Shaping a nanobody against a Calothrix carrier domain-containing protein

The target is a carrier domain-containing protein from Calothrix: MNNLKTMNTIKTIFSDLGIPNNLLHKDNFLRKDLQLDSTETVEVALALKRQLGINMKLETSYDITLGQLCELVETSMLENIKNSS

The starting nanobody, numbered sequentially along its chain: QVQLVESGGGLVQAGDSLTLSCAASGRTSSISTMGWFRQHPGKEREFVASIKLNSIRIYYADSVKGRFTISRDDVKNMVYLQMNSLKPEDTAVYYCAAKGPGFYPWREEAYDYWGQGTQVTVSS

Predicted starting complex, target first:
């Protein structure tokens, strides 16, 4: 499985954007714990599109954890591969 | 407009501690992050530390990690840099800076507001 590889990629994206590594735990919520503001949320979605080729809606009414984001990213990447073939 | 005023610089000996202060005034509601940069003689400004206001997001340059602590006082609209175990290579003009929402607390160009700077000189 690629879950560890995907999680490491996401952590690198977040770290490059300015989130300290000590906050990058799978159980931490993007809004509550990482305290992403609305501008930062858009920037994360753009970084995911640029680096992984996925379109992710992160401006929802629901907060999610970093681990849940990883699952959504994995699902979206699998759908892109399936649609491209 | 936002105005930033630094204070607390001075001449100290290696191993000493010093606390810098930065007072913010004006339209401070637009500020999301405050930070410290420093400029060594003849060099470009470099990132030291930042704190995102009303949050726990704090970042340090590797060269100061473990020695410097950034903090804030929401009542006084103040940001502080506690500098411990000072070395001669910490000698620089220290600038307070502020930016709005978004990432990149280490990028000088992301900061819209700057103080005039305060000199810190660390003698051996």
């Amino acid at each position: 499985m690629n879950n560890l590889k995907t999680m490491n990629t996401i952590k690198t994206i977040f770290s490059d954007l300015g989130i300290p590594n000590n906050l990058l735990h799978k159980d931490n919520f993007l809004r509550k714990d990482l305290q992403l503001d609305s501008t930062e949320t858009v920037e994360v979605a753009l970084a995911l599109k640029r680096q992984l080729g996925i379109n992710m809606k992160l401006e929802t009414s629901y907060d999610i954890t970093l681990g849940q984001l990883c699952e959504l990213v994995e699902t979206s990447m699998l759908e892109n591969i399936k649609n491209s073939s | 407009q936002v105005q930033l005023v630094e204070s607390g610089g001075g001449l100290v000996q290696a191993g000493d501690s010093l606390t810098l202060s930065c007072a913010a005034s004006g339209r401070t509601s637009s500020i999301s992050t405050m930070g410290w940069f420093r400029q060594h003689p003849g060099k470009e400004r470099e990132f030291v530390a930042s704190i995102k206001l009303n949050s726990i997001r704090i970042y340090y340059a590797d060269s100061v990690k473990g020695r410097f602590t950034i903090s804030r006082d929401d009542v006084k609209n103040m940001v502080y840099l506690q500098m411990n175990s000072l070395k001669p290579e910490d000698t620089a003009v220290y600038y307070c800076a502020a930016k709005g929402p978004g990432f990149y607390p280490w990028r000088e160009e992301a900061y819209d507001y700057w103080g005039q700077g305060t000199q810190v000189t660390v003698s051996s």

Nothing here was measured: every structure and outcome is a computed prediction.

The binder bearing p.Ile56Ser and p.Ile58Met in CDR2, with p.Gly102Ser in CDR3, is predicted to engage the target less tightly than its parent, the starting sequence. Neither has a dependable placement on the target, so contacts cannot explain the difference.

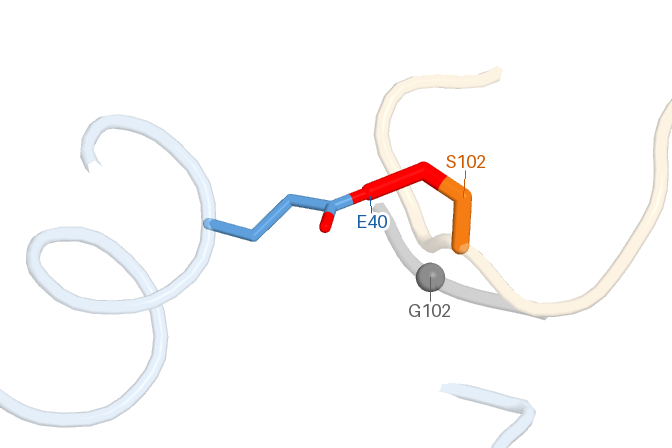
The p.Gly102Ser site near target Glu40, with the old binder laid onto the new pose, the old side chain gray, the new one orange and target residues blue. In every panel, a dashed line is a polar contact in that particular model; the text counts only contacts that most of the models share.

Introduce p.Ile58Phe and p.Gly102Arg and you get a decline in predicted binding. An aromatic ring in CDR2 and a positive charge in CDR3 leave the binding mode unresolved.

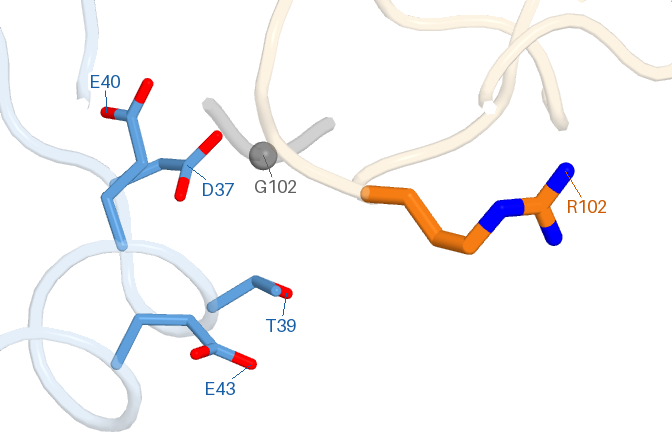
The p.Gly102Arg site with target Asp37, Thr39, Glu40 and Glu43.

The modelled interface after p.Arg57Tyr and p.Ile58Ala is plausibly less stable. CDR2 gives up a charge and some hydrophobic bulk, but there are no reliable contacts to compare.

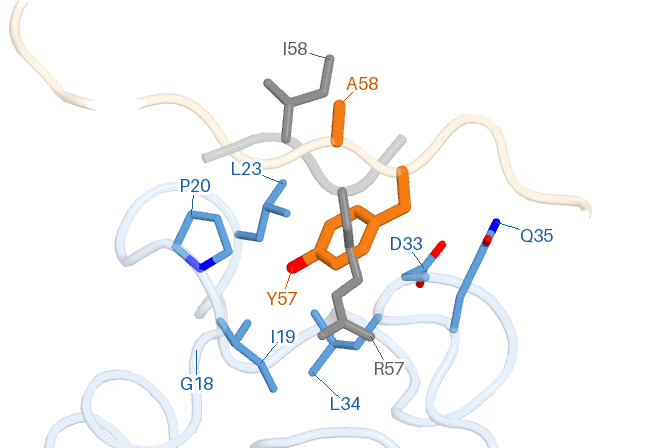
The p.Arg57Tyr and p.Ile58Ala sites with target Gly18, Ile19, Leu34 and Gln35.

The variant with p.Phe103Val and p.Pro105Ser is predicted to perform worse than the parent sequence. CDR3 loses an aromatic ring and proline's backbone restraint, and its placement stays uncertain.

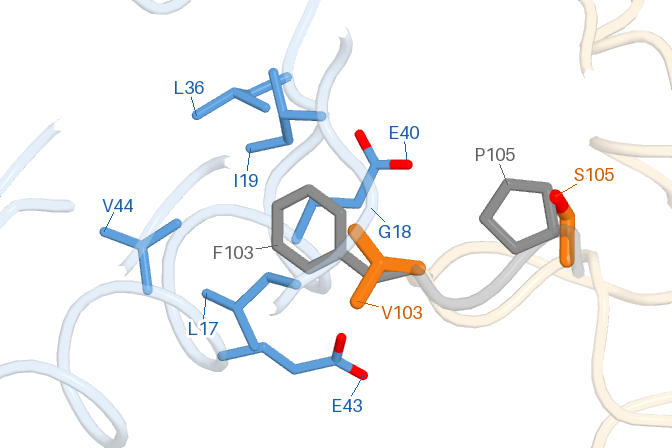
The p.Phe103Val and p.Pro105Ser sites with target Leu17, Ile19 and Glu43.

With p.Tyr59Glu in CDR2, p.Phe103Val and p.Pro105Ile, the binder is expected to hold the target less tightly than the parent. Position 105 stays hydrophobic this time, yet no clear interface emerges.

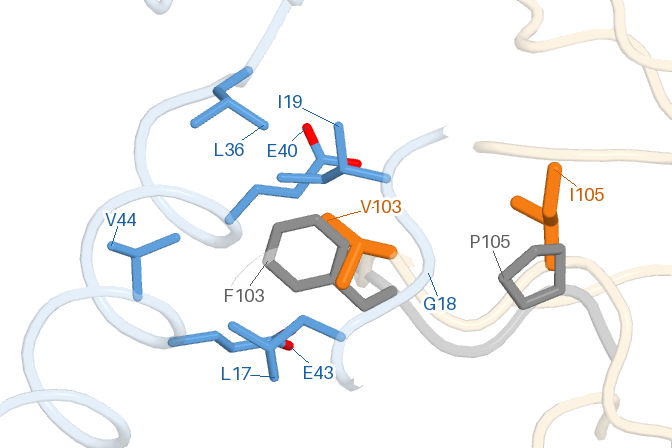
The p.Phe103Val and p.Pro105Ile sites with target Leu17, Leu36 and Val44.

Combine p.Ser32Thr in CDR1 with p.Arg57Asp and p.Gly102Trp and computed binding declines. This reverses a charge and puts the largest side chain on a flexible glycine site, with no trustworthy geometry to show which matters.

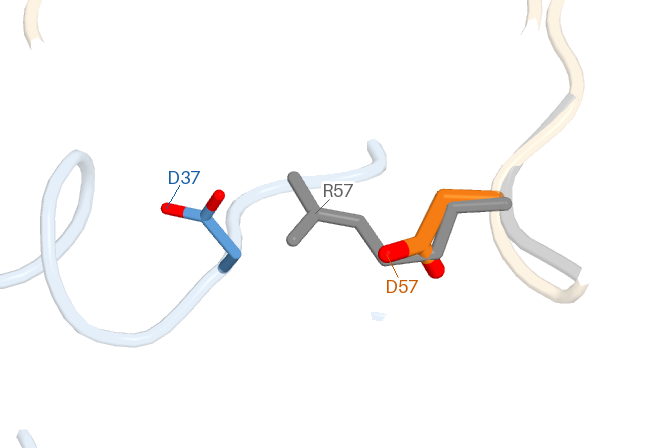
The p.Arg57Asp site near target Asp37, with the old binder laid onto the new pose.

After p.Ser55Pro in CDR2, p.Arg57Val and p.Phe103Tyr, the predicted interface is plausibly less stable. The contacts remain undefined, though all three replacements of binder Arg57 have come in poorer variants.

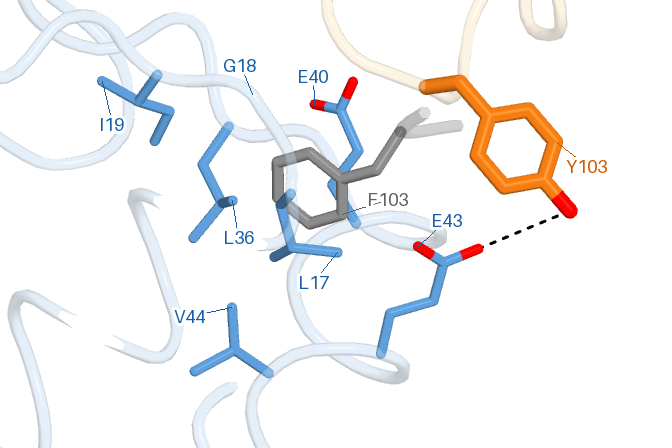
The p.Phe103Tyr site with target Leu17, Ile19, Glu40 and Glu43.

The variant carrying p.Ser55Asn, p.Pro101Phe and p.Tyr104Thr does worse than the parent in the prediction. Aromatic bulk moves earlier in CDR3 without settling the binder on the target, and the starting sequence remains the parent.

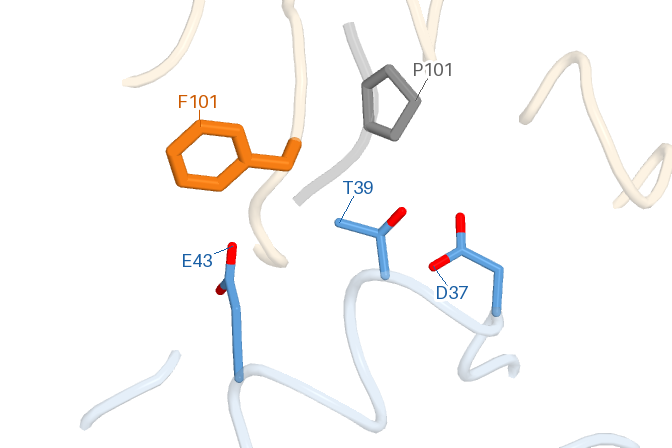
The p.Pro101Phe site with target Asp37, Thr39 and Glu43.

The binder bearing p.Ile56Leu, p.Tyr59Met and p.Gly102Asn is predicted to engage the target far more tightly than the parent. A defined interface now appears. Binder Asn102 lies against target Glu40 and Glu43 and hydrogen-bonds to Glu43 through both side chain and backbone. An amide suits this spot, since it can donate to a carboxylate while adding little bulk. Binder Leu56 only grazes target Gln35, and binder Met59 grazes Gly18. The contacts make Asn102 a tempting explanation, but the three mutations are not separated. All pass into the new parent sequence.

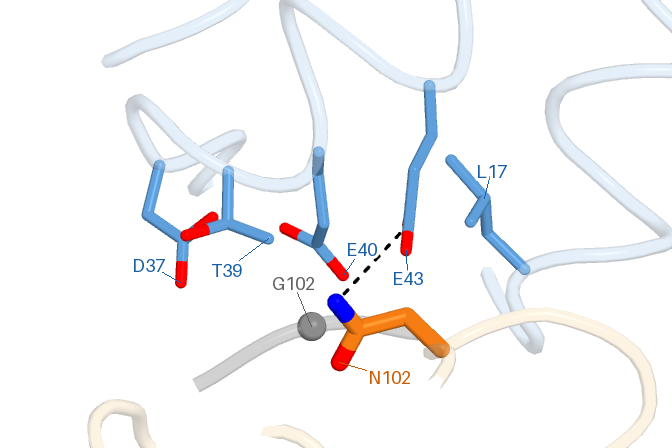
The p.Gly102Asn site with target Leu17, Thr39, Glu40 and Glu43.

Introduce p.Pro101Lys, p.Tyr104Arg and p.Pro105Val and predicted binding falls steeply. In the parent, binder Pro101 just brushes target Glu43, Pro105 rests on target Leu17 and Gly18, and Tyr104 lies against target Asp16, hydrogen-bonding to it both backbone to backbone and through a side chain. The variant has no reliable placement. Positive charges might seem natural beside these acids, but perhaps cannot make up for losing the tyrosine and two loop-shaping prolines.

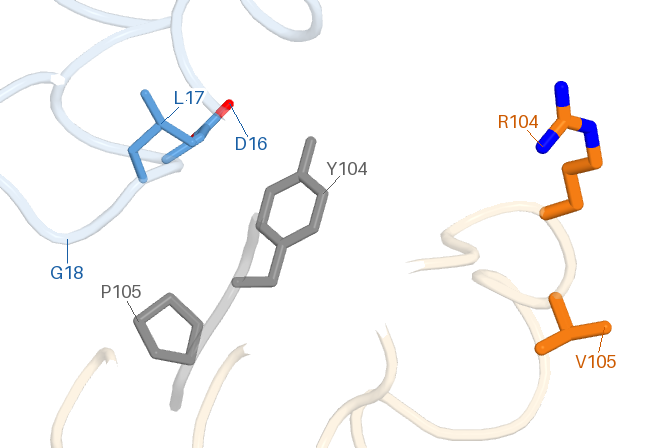
The p.Tyr104Arg and p.Pro105Val sites with target Asp16, Leu17 and Gly18, the variant laid onto the earlier pose.

The modelled interface after p.Leu56Val, p.Asn102Trp and p.Phe103Asn is plausibly much less stable, and it loses definition. The parent's Phe103 nestles against target Ile13, Asp16, Leu17 and Glu43, a partly hydrophobic patch that a small polar asparagine would cover poorly. Tryptophan at 102 also removes the amide that bonded to target Glu43. Either seems a likelier cause than trimming the peripheral Leu56.

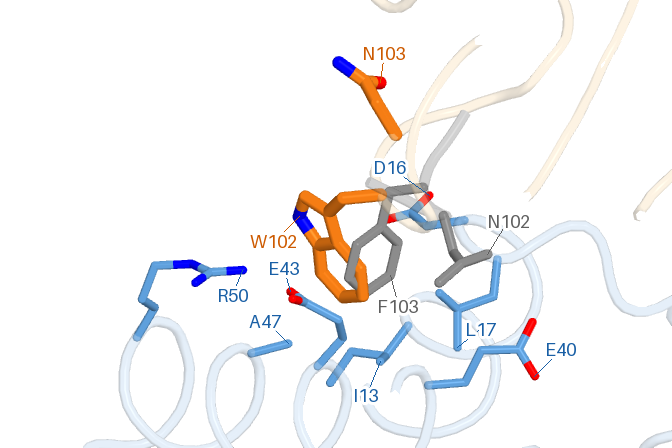
The p.Asn102Trp and p.Phe103Asn sites with target Ile13, Leu17, Glu40 and Glu43.

The variant with p.Phe103Leu and p.Tyr104Pro is predicted to perform far worse than the parent, with no settled binding mode. Leucine keeps position 103 hydrophobic but lacks the broad ring that lay over target Ile13 and Leu17. Proline at 104 has neither a hydroxyl nor a backbone NH, so it probably cannot reproduce the hydrogen bonding to target Asp16.

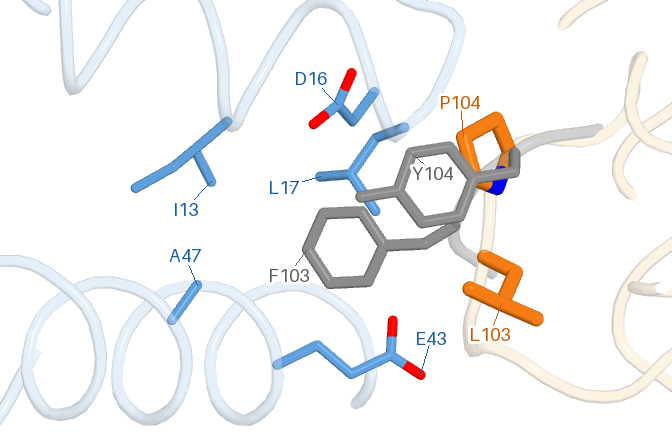
The p.Phe103Leu and p.Tyr104Pro sites with target Ile13, Asp16 and Leu17, the variant laid onto the earlier pose.

With p.Lys52Asn in CDR2 and p.Asn102Thr, the binder is expected to engage far less tightly than the parent, and its position becomes uncertain. Binder Lys52 had formed salt bridges with target Asp37 and Glu40, which a short neutral amide cannot do. Threonine at 102 is still polar, but may lack the reach to bond to target Glu43.

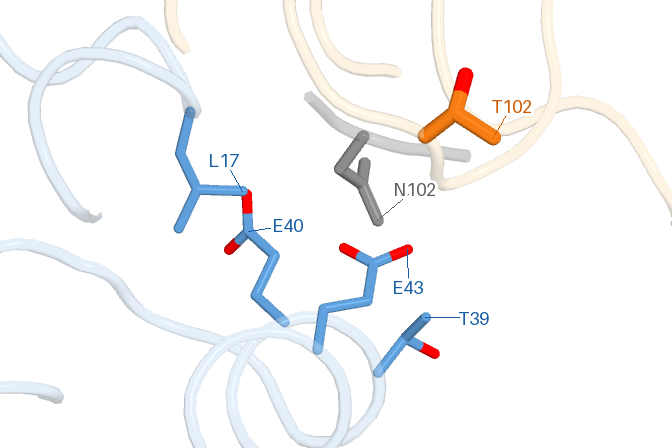
The p.Asn102Thr site with target Thr39, Glu40 and Glu43, the variant laid onto the earlier pose.

Put in p.Lys52Ile, p.Leu56Phe and p.Tyr104Val and you get a sharp drop in computed binding, with no dependable contacts left. Hydrophobic side chains replace the lysine facing target Asp37 and Glu40 and the tyrosine facing Asp16, which would leave those acids without polar side-chain partners. The effect of enlarging Leu56, beside target Gln35, cannot be separated out.

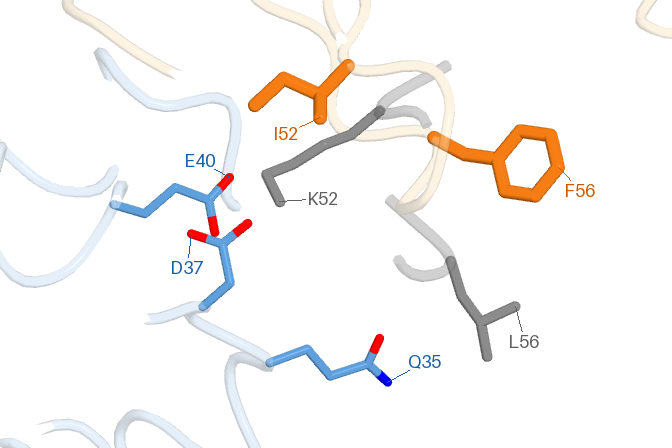
The p.Lys52Ile and p.Leu56Phe sites with target Gln35, Asp37 and Glu40.

After p.Lys52Tyr, p.Asn102Gly and p.Tyr104Asn, the predicted interface is plausibly far less stable and again ill-defined. The binder gives up the charge directed at target Asp37 and Glu40, the amide at Glu43 and the ring against Asp16. Polarity alone at 52 and 104 apparently does not suffice, at least without Asn102. The parent sequence is unchanged.

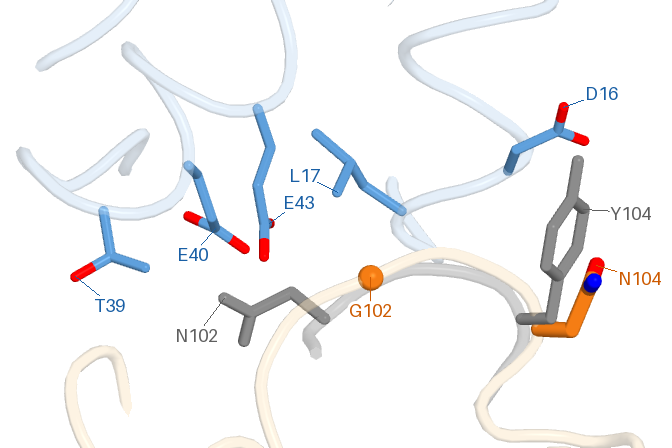
The p.Asn102Gly and p.Tyr104Asn sites with target Asp16, Glu40 and Glu43, the variant laid onto the earlier pose.

The variant with p.Ser32Tyr and p.Thr33Ile in CDR1 and p.Pro101Ser in CDR3 is predicted to perform better than the parent. Binder Ser32 had no lasting contact, whereas the longer tyrosine reaches target Thr39 and rests against it. Position 33 stays clear of the target, and Ser101 brushes target Glu43 as the proline did. Binder Lys52 and Asn102 gain hydrogen bonds to Thr39, while Lys52 loses its salt bridge to Glu40. Fuller coverage of Thr39 may account for the gain, and all three mutations are carried forward.

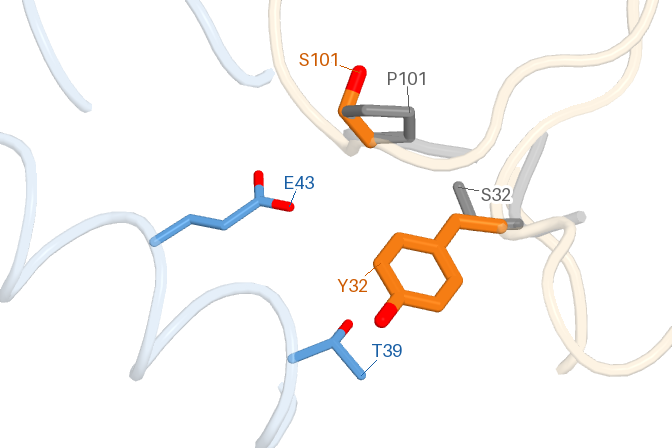
The p.Ser32Tyr and p.Pro101Ser sites with target Thr39 and Glu43.

The binder bearing p.Tyr32Gln and p.Ser55Gly is predicted to engage the target more tightly than this new parent. Glutamine still lies against target Thr39, so that contact needs no ring. Binder position 55 makes no steady contact before or after, though glycine may ease the CDR2 backbone. Binder Ser101 now hydrogen-bonds to target Glu43, while the bonds from Lys52 and Asn102 to Thr39 disappear. This exchange does not clearly explain the improvement. Both mutations are kept.

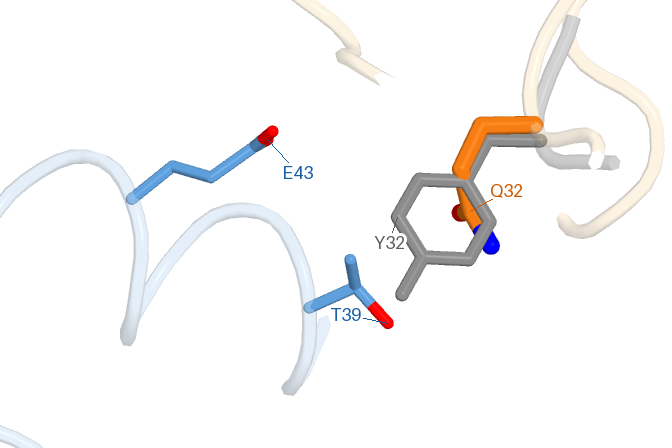
The p.Tyr32Gln site with target Thr39 and Glu43.

That step gives the best design, with a well-defined modelled interface and predicted binding far above the start: QVQLVESGGGLVQAGDSLTLSCAASGRTSSIQIMGWFRQHPGKEREFVASIKLNGLRIMYADSVKGRFTISRDDVKNMVYLQMNSLKPEDTAVYYCAAKGSNFYPWREEAYDYWGQGTQVTVSS

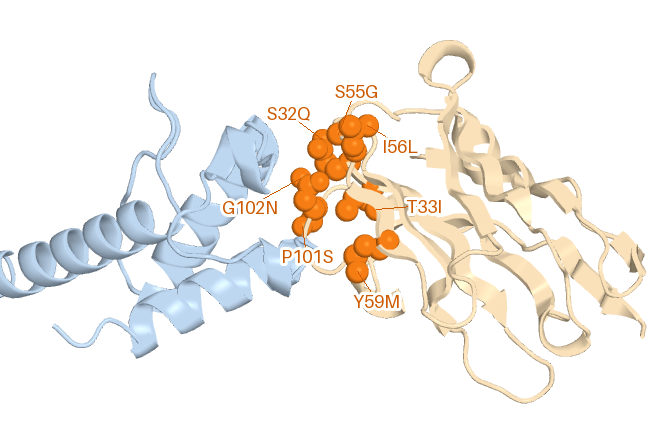
The final complex, target pale blue and binder pale orange, with side chains that differ from the start shown as orange spheres.

The predictions favor a binder that pairs the target's acidic, largely helical face with positive charges and hydrogen-bond donors while covering the adjoining hydrophobic patch. In CDR2, they favor Lys52 for a salt bridge to target Asp37, and Arg57, which in the final model forms a salt bridge with target Glu40, bonds to the backbone of Leu34 and Gln35, and lies over loop residues Gly18 and Ile19.

In CDR3, the favored residues are small donors, Ser101 and Asn102, facing target Glu43, then Phe103 over target Ile13 and Leu17. Binder Tyr104 and Trp106 lie against target Asp16, with the tyrosine also hydrogen-bonding to it, and binder Pro105 rests on Leu17. In CDR1, a side chain long enough to reach target Thr39 suits position 32, as glutamine does.

The predictions argue against removing the charge at binder position 52 or 57, losing the rings at 103 and 104, or replacing Asn102 or Pro105. Because every step combined mutations, these are inferences from contacts and recurring patterns, with no single residue's contribution isolated.